# Designing a helical minibinder against CsaA

The binder covered a patch of loops and a short stretch of strand on CsaA, a putative export-related chaperone from bacteria. This surface mixes positively charged side chains with nonpolar ones and exposed backbone.

Target sequence: MFCSGRRPTAPGGGMQTISWNEFELVELRTGTVLDVQEFPQARTPAYIITVDFGDEIGVKKTSARVTHLYSRESLVGRQVLGVVNFPPRQIGPVRSEFLLTGFVQGDGSVVLAVPERPVANGLKLA

Starting binder, 77 residues: QNYKNLTEEEAVKISHGKADIIEEKVDNGEFKSAEDFIKFASEAYELIKSIFLQLGLEYYADYYADILLELYRKFQQ

In silico complex, binder last:
């Protein structure tokens, strides 16, 4: 999981606005899970997940803390949304190449963000 | 010290153990200051780095540095 604590707080507690260009800088793309492996070296339970983001972007790997709600078998073939334009990050023996997106719940479990219907891989979220 | 006979699994277990001890101390309010945390965590990190260097698994050093940084952020909360 990529972490940034740098978001400024707007005066009066309101939400900071962004431009369309700022939104477009984030490459959120559809992909299909090809493979999920155990990650025994992780201190916090995680899987190593391989995703096909289509011909332009290709196949990428990441470490993701999604073991609470998902078995490896339930993930294979599932479509997901990933941020593909972060710099790669080394997580022990795993080079993490994208951020698998989801929603962190109060108990720490993660619910994945997914396309509502089947779509082509590599489509950019707009 | 000579760590060349450790397996990768054993080295990971030792290193997780060091992180677990530090996290327990954070949770229990046992660090009196940032300096206190940094001294304790730096000693743990140097051990961890030495282990993985001797095993030829140096890429673990950055991973445990990140883990200790996350624990420092928790301490600051």
């Amino acid at each position: 999981m990529f972490c940034s604590g740098r978001r400024p707080t707007a005066p009066g507690g309101g939400m900071q606005t962004i431009s369309w260009n700022e939104f477009e800088l984030v490459e959120l793309r559809t992909g299909t899970v090809l493979d999920v492996q155990e990650f025994p070296q992780a201190r916090t339970p995680a899987y190593i997940i391989t995703v096909d983001f289509g011909d332009e972007i290709g196949v990428k790997k990441t470490s993701a803390r999604v073991t609470h709600l998902y078995s490896r078998e339930s993930l294979v073939g599932r479509q997901v949304l990933g941020v593909v334009n972060f710099p790669p990050r080394q997580i022990g023996p795993v080079r993490s190449e994208f951020l698998l997106t989801g929603f962190v719940q109060g108990d720490g479990s993660v619910v994945l963000a997914v396309p509502e219907r089947p779509v082509a891989n590599g489509l950019k979220l707009a | 010290q000579n760590y060349k006979n450790l397996t990768e699994e054993e080295a990971v277990k030792i290193s997780h153990g060091k992180a677990d001890i530090i996290e327990e101390k954070v949770d229990n309010g046992e660090f009196k200051s940032a300096e206190d945390f940094i001294k304790f965590a730096s000693e743990a990190y140097e051990l961890i780095k030495s282990i993985f260097l001797q095993l030829g698994l140096e890429y673990y050093a950055d991973y445990y540095a990140d883990i200790l940084l996350e624990l420092y952020r928790k301490f600051q909360q």

All complexes described here were computer models, and the binding outcomes drawn from them were predictions, not measurements.

At the start, binder helix 1 lay against the target loop bearing Q41 and R43. Helix 3 touched that loop too, along with target R89, I91, G92 and P93. Each mutant was made from the working design, the best one up to that point, and compared with it.

## Helices 1 and 3 around the Q41–R43 loop

The first mutant, A61->F/Y64->N, altered two helix 3 residues that had no steady hold on the target. Predicted binding was essentially unchanged, and the starting design stayed. Neither new side chain engaged the target, though the pose shifted: binder Y63 gained a hydrogen bond to the backbone of target Q41, while binder Y60 lost its packing on Q41.

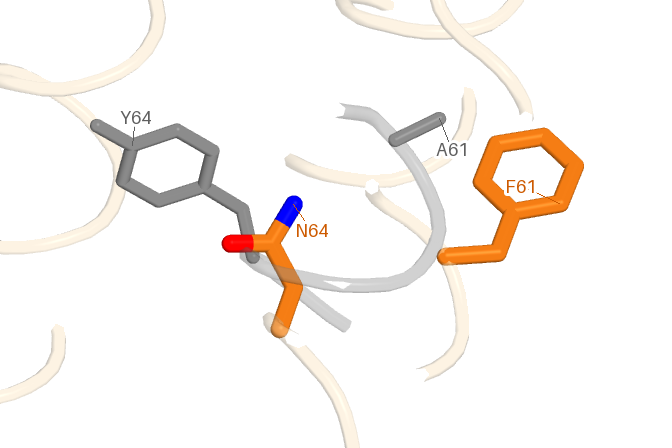
A61->F/Y64->N, with no target residue near enough to draw; close-ups show old side chains in gray, new ones in orange and target residues in blue. Throughout, dashed lines are the polar contacts of just the one model drawn; only those that persist from model to model count as bonds in the text.

In H16->F/Y59->S, the histidine had hydrogen-bonded to the backbone of target Q41 and rested on R43, and the tyrosine had covered target G92 and P93. Computed binding went down sharply, and the complex could not be modeled reliably. Phenylalanine lacks histidine's hydrogen-bonding nitrogens and serine offers little packing surface, so either could have been responsible.

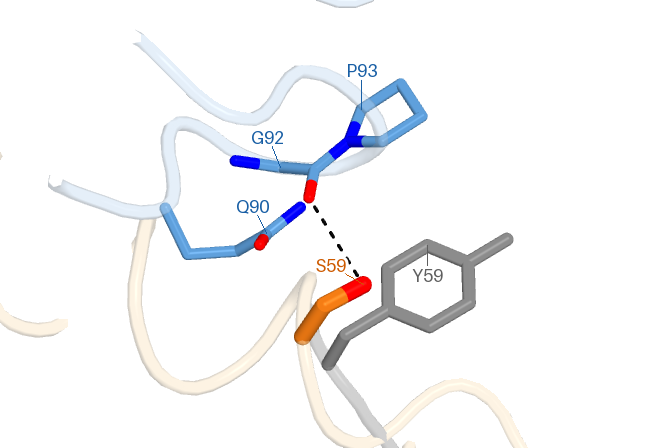
Y59->S with target Q90, G92 and P93.

Y60->G/I67->H replaced a ring lying on target Q41, G92 and P93 and an isoleucine lying on target R43. The result was a large predicted loss, with no trustworthy pose. Glycine removes the side chain and tends to loosen helices, while histidine may suit the arginine's hydrocarbon stem poorly.

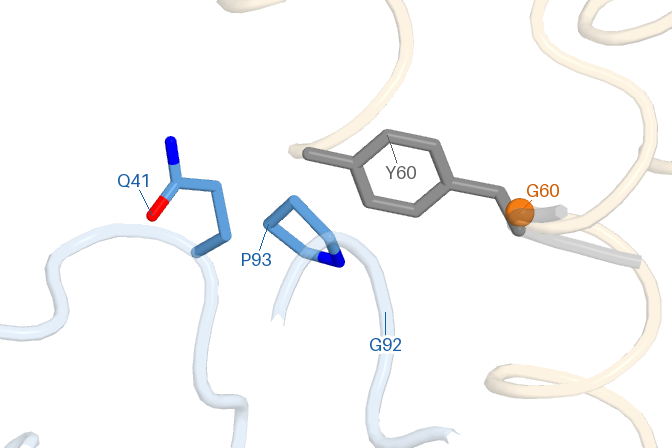
Y60->G overlaid on the earlier pose, with target Q41, G92 and P93.

A19->R enlarged a small helix 1 residue that sat against target R43. Predicted affinity fell, and the binder's placement became uncertain. A long, positive side chain would plausibly both crowd and repel the target arginine.

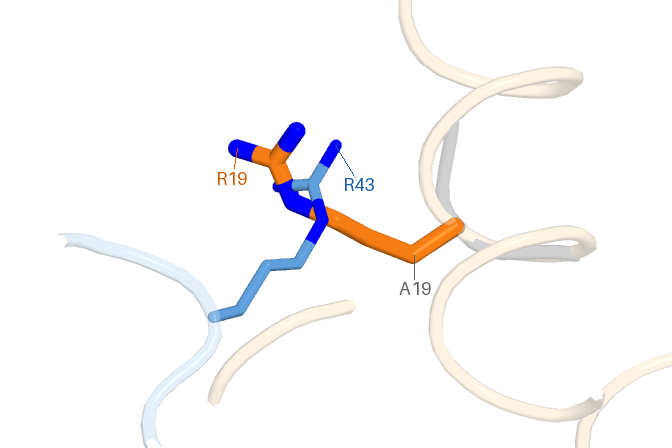
A19->R overlaid on the earlier pose, with target R43.

V12->L/D20->E lengthened the valine touching target Q41 and the aspartate forming a salt bridge with target R43. The pair was predicted to diminish binding greatly, and no dependable complex emerged. Both substitutions preserved chemical character, which suggests that reach or shape mattered at one or both sites.

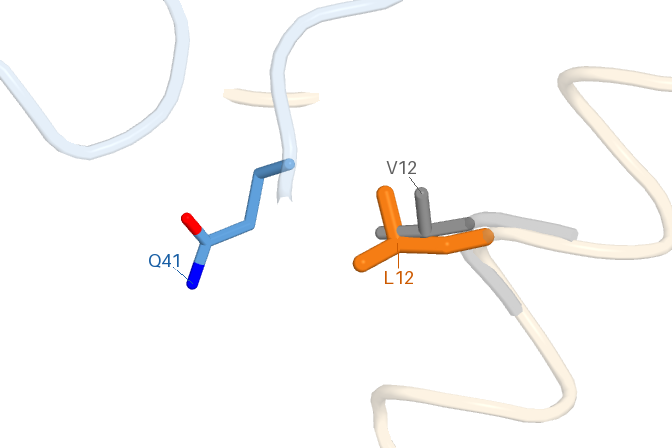
V12->L overlaid on the earlier pose, with target Q41.

K49->L/Y63->M combined a helix 2 position without steady target contact and a tyrosine that hydrogen-bonded to the backbone of target R43 and packed on I91 and G92. Predicted affinity rose greatly, and this mutant became the working design. M63 gave up the hydrogen bond, kept the packing and also reached target F39. Flexible, nonpolar methionine may have fitted between F39 and I91 better than a rigid ring. L49 made no steady contact, but an indirect contribution could not be excluded.

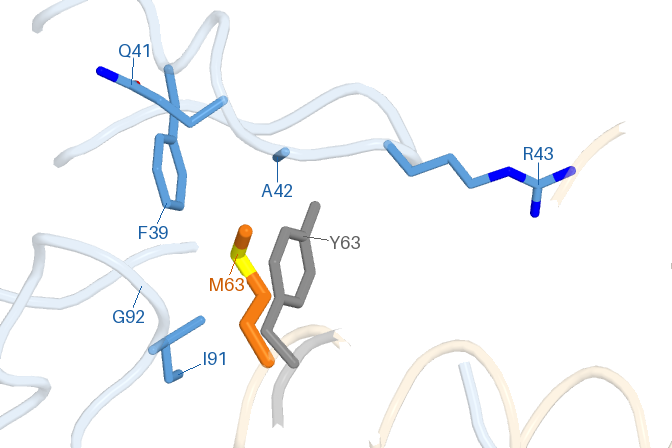
Y63->M with target F39, Q41, A42, R43, I91 and G92.

## Helix 3 and the strand-side contacts

L71->D changed a leucine that only grazed target R43. Computed binding dropped steeply, leaving no credible pose. So slight a contact does not explain the result; the leucine may have supported the binder's own helix packing, which a charged aspartate would disturb.

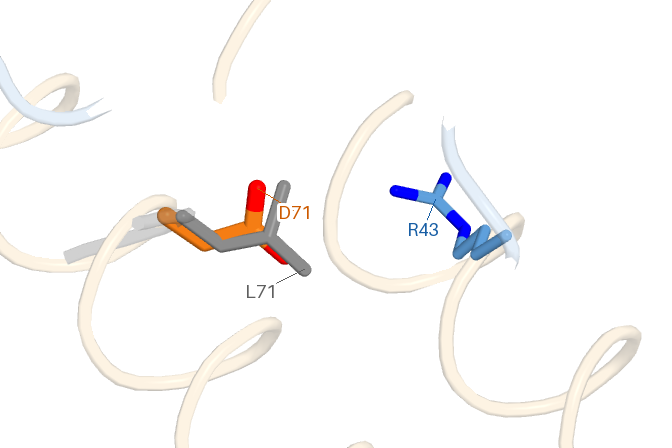
L71->D overlaid on the earlier pose, with target R43.

Neither residue replaced in A61->F/R73->Q had a lasting target contact. Predicted binding improved, and both substitutions were carried forward. The new residues formed no steady contacts either, so the cause was unclear. Phenylalanine might have firmed up the helical bundle, or removing a positive charge might have helped near an arginine-rich patch. A61->F had brought no predicted gain earlier, but with a different partner and background.

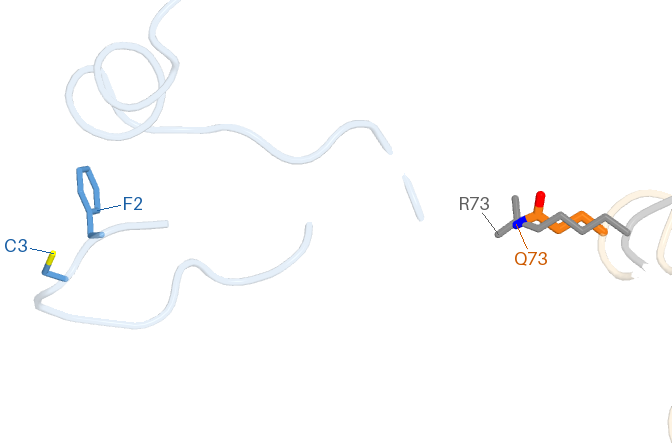
R73->Q with target F2 and C3.

By now binder Y59 packed on target Q90, G92 and P93 and shared a backbone-to-backbone hydrogen bond with G92, while binder E70 formed a salt bridge with target R65. Y59->R/E70->K put positive charges at both positions. Predicted affinity fell heavily, and the modeling settled on no clear arrangement. Repulsion between lysine and R65 and loss of the flat ring were both plausible causes.

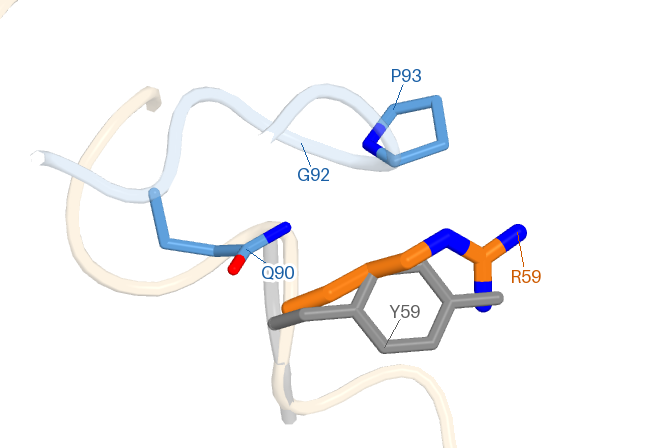
Y59->R overlaid on the earlier pose, with target Q90, G92 and P93.

D20->N/Y59->F neutralized an acid paired with target R43 and removed the hydroxyl from the ring on target Q90, G92 and P93. A large predicted loss followed. N20 had no steady contact, and F59 kept the packing without the backbone hydrogen bond. The missing salt bridge was a likely cost, although the substitutions were not tested separately.

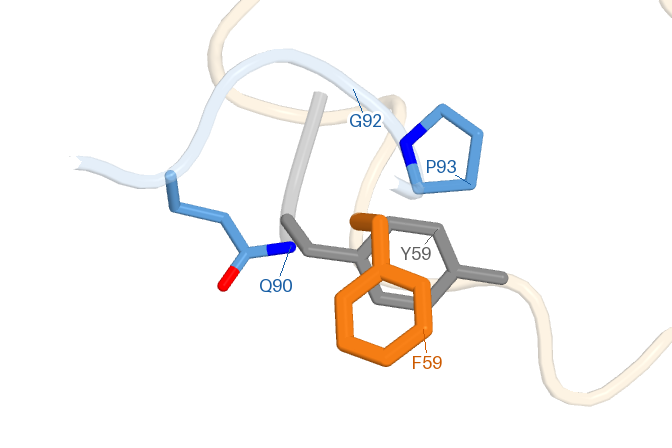
Y59->F with target Q90, G92 and P93.

Y59->W/I67->N enlarged that same ring and made the isoleucine on target R43 polar. Predicted binding was much reduced. W59 packed on target Q90 and G92 and hydrogen-bonded to the G92 backbone, but missed P93. N67 touched and hydrogen-bonded to R43. Elsewhere, binder H16 and M63 gained contacts with target A42, and binder Y64 with R43, while M63 left target F39. The added contacts apparently did not make up for the disturbed nonpolar packing.

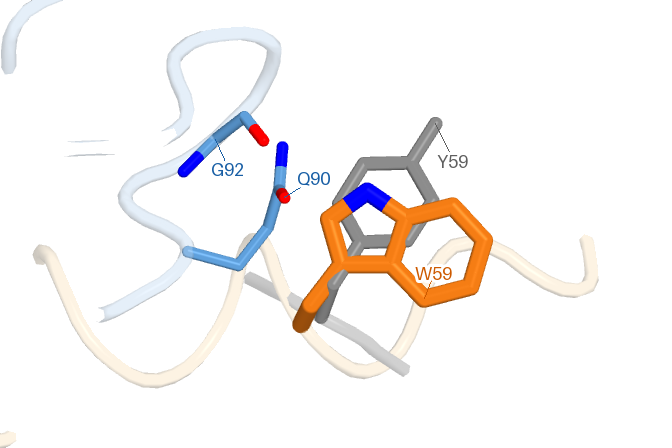
Y59->W with target Q90 and G92, the old binder overlaid on the new pose.

Y64->L exchanged a helix 3 tyrosine that had no steady contact with the target. Computed binding went up, and the working design took on L64. The leucine made no steady contact either, but binder H16 gained a hydrogen bond to the backbone of target R43, and the backbone of binder A19 gained one to R43. Binder M63 lost its packing on target G92. Leucine, which favors helices more than tyrosine or the asparagine tried earlier, may have helped seat the binder against the loop.

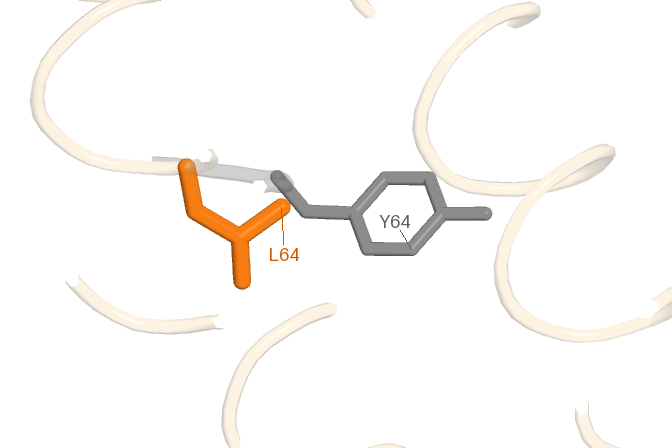
Y64->L, with no target residue near enough to draw.

## The F39–I91 surface and the neighboring loop

In D62->E/M63->Y, the aspartate had only brushed target R89, Q90 and I91, whereas the methionine packed on target F39, Q41 and I91. Predicted affinity fell substantially. E62 packed on R89, formed a salt bridge with it and hydrogen-bonded to the Q90 backbone. Y63 regained its bond to the target R43 backbone but packed only on I91. Here too, lost packing may have outweighed new polar contacts.

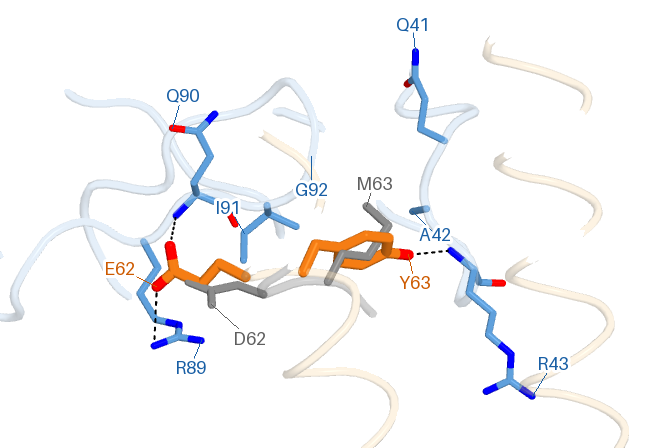
D62->E/M63->Y with target Q41, A42, R43, R89, Q90, I91 and G92.

H16->N/M63->Y replaced that methionine along with the histidine, which bonded to the backbone of target Q41 and R43 and packed on A42 and R43. Computed binding went far down. In a different pose, N16 kept only the Q41 bond and R43 packing. Binder Y63 lay on target F39 and A42 and formed hydrogen bonds with the R43 backbone and, through its own backbone, the target's S63. It no longer touched I91, suggesting that the ring could not bridge F39 and I91 as methionine did.

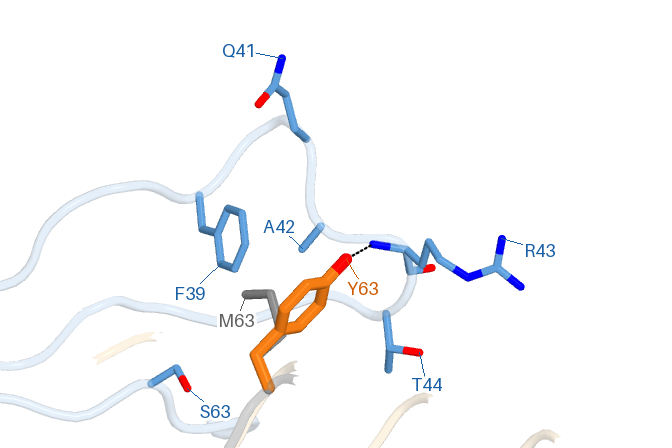
M63->Y with target F39, Q41, A42, R43, T44 and S63, the old binder overlaid on the new pose.

V12->Y/M63->I changed two residues that both touched target Q41, the methionine also reaching F39 and I91. The predicted loss was large, and no convincing pose was found. Tyrosine may have been too bulky at position 12, or the shorter, branched isoleucine may have lacked methionine's reach.

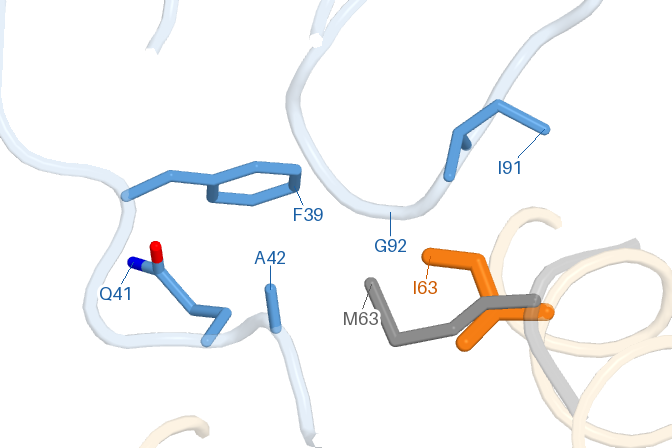
M63->I overlaid on the earlier pose, with target F39, Q41, A42, I91 and G92.

H16->N alone replaced the histidine that held the backbone of target Q41 and R43 and lay on A42 and R43. Predicted binding was reduced. N16 retained only the packing on R43, probably being too short to reproduce the ring's bonds. The decline was smaller than with H16->N/M63->Y, implying that tyrosine at 63 had carried a cost of its own.

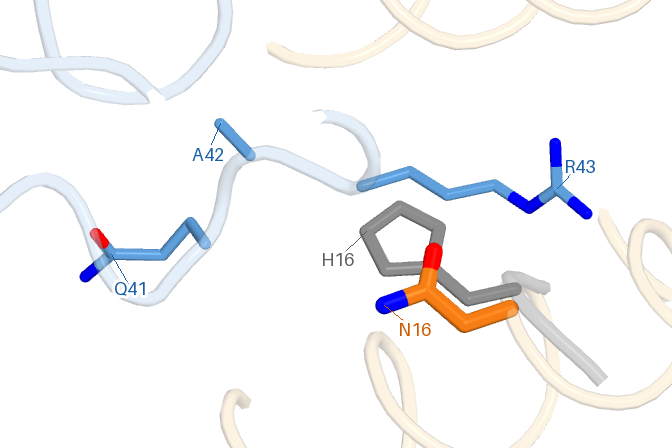
H16->N with target Q41, A42 and R43.

## The salt bridges and the G92–P93 edge

D20->S/E70->R removed the acids paired with target R43 and R65, respectively. This was predicted to diminish binding severely, and the binder's position was left in doubt. Serine cannot form a salt bridge, and arginine would be expected to repel R65.

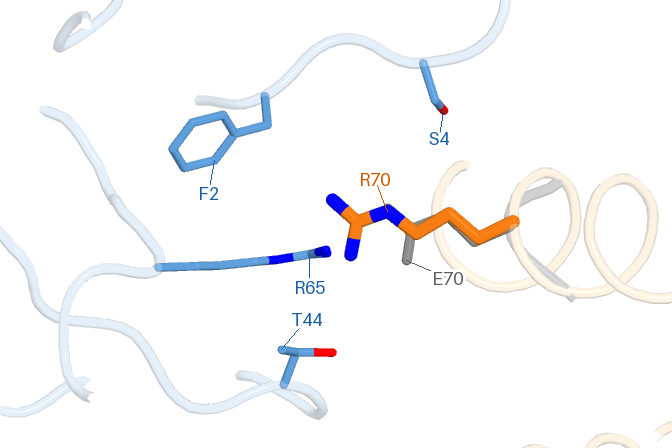
E70->R overlaid on the earlier pose, with target F2, S4, T44 and R65.

E8->V/E70->D changed a helix 1 glutamate without steady target contact and shortened the one paired with target R65. Computed binding went down markedly. V8 made no steady contact and D70 kept the salt bridge, but binder H16 lost its bond to the target R43 backbone and binder Y59 came off target P93. The shorter acid may have pulled the binder out of position, or valine may have weakened helix 1.

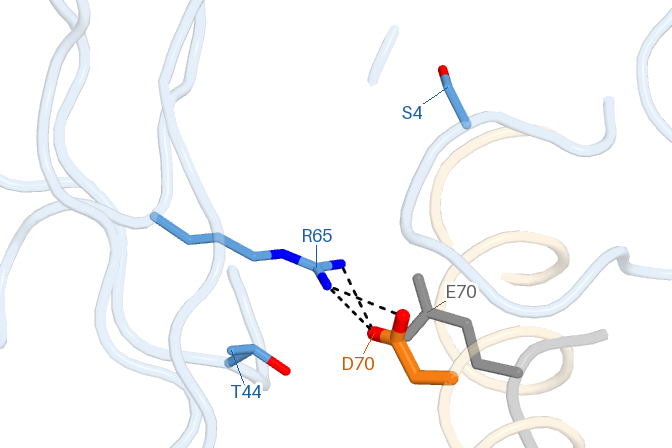
E70->D with target S4, T44 and R65.

H16->A/Y59->M removed the ring holding the target's Q41–R43 loop and the ring covering its Q90, G92 and P93. Predicted affinity fell a long way. A16 scarcely reached R43, and M59 kept the backbone bond to G92 but packed on that residue alone. Thinner contact at both sites was the likely reason.

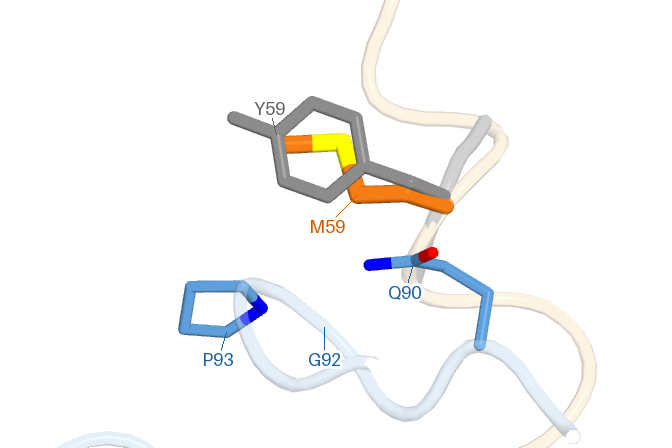
Y59->M with target Q90, G92 and P93.

## What the target asks of a binder

The best design overall carried K49->L/A61->F/Y63->M/Y64->L/R73->Q. Its interface was modeled with confidence, and its predicted binding was far better than that of the starting design.

Final sequence: QNYKNLTEEEAVKISHGKADIIEEKVDNGEFKSAEDFIKFASEAYELILSIFLQLGLEYYFDMLADILLELYQKFQQ

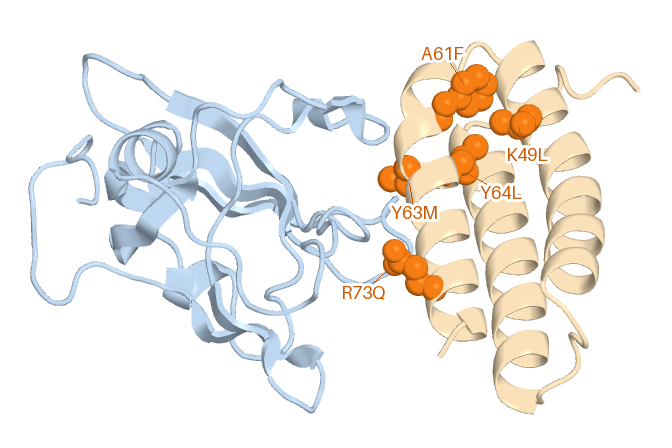
The final complex, with the target in pale blue, the binder in pale orange and the side chains that differ from the start as orange spheres.

The predictions favored a binder that surrounded target R43. Histidine at binder position 16 bonded to the loop backbone, a small alanine at 19 left room, D20 and E23 supplied negative charge, and I67 provided nonpolar packing. Binder D66 and E70 paired with target R89 and R65, although D66 and E23 were never varied.

For the remaining surface, the models favored flexible methionine at 63 against target F39, Q41 and I91, tyrosines at 59 and 60 over target G92 and P93, and compact valine at 12 beside target Q41. Most of these preferences came from paired substitutions and are therefore tentative. Outside the main contacts, leucine was preferred at 64 and 71.

The predictions argued against positive charges facing the target's arginines, against neutralizing or resizing the acids at 20 and 70, and against trading close nonpolar packing for extra hydrogen bonds.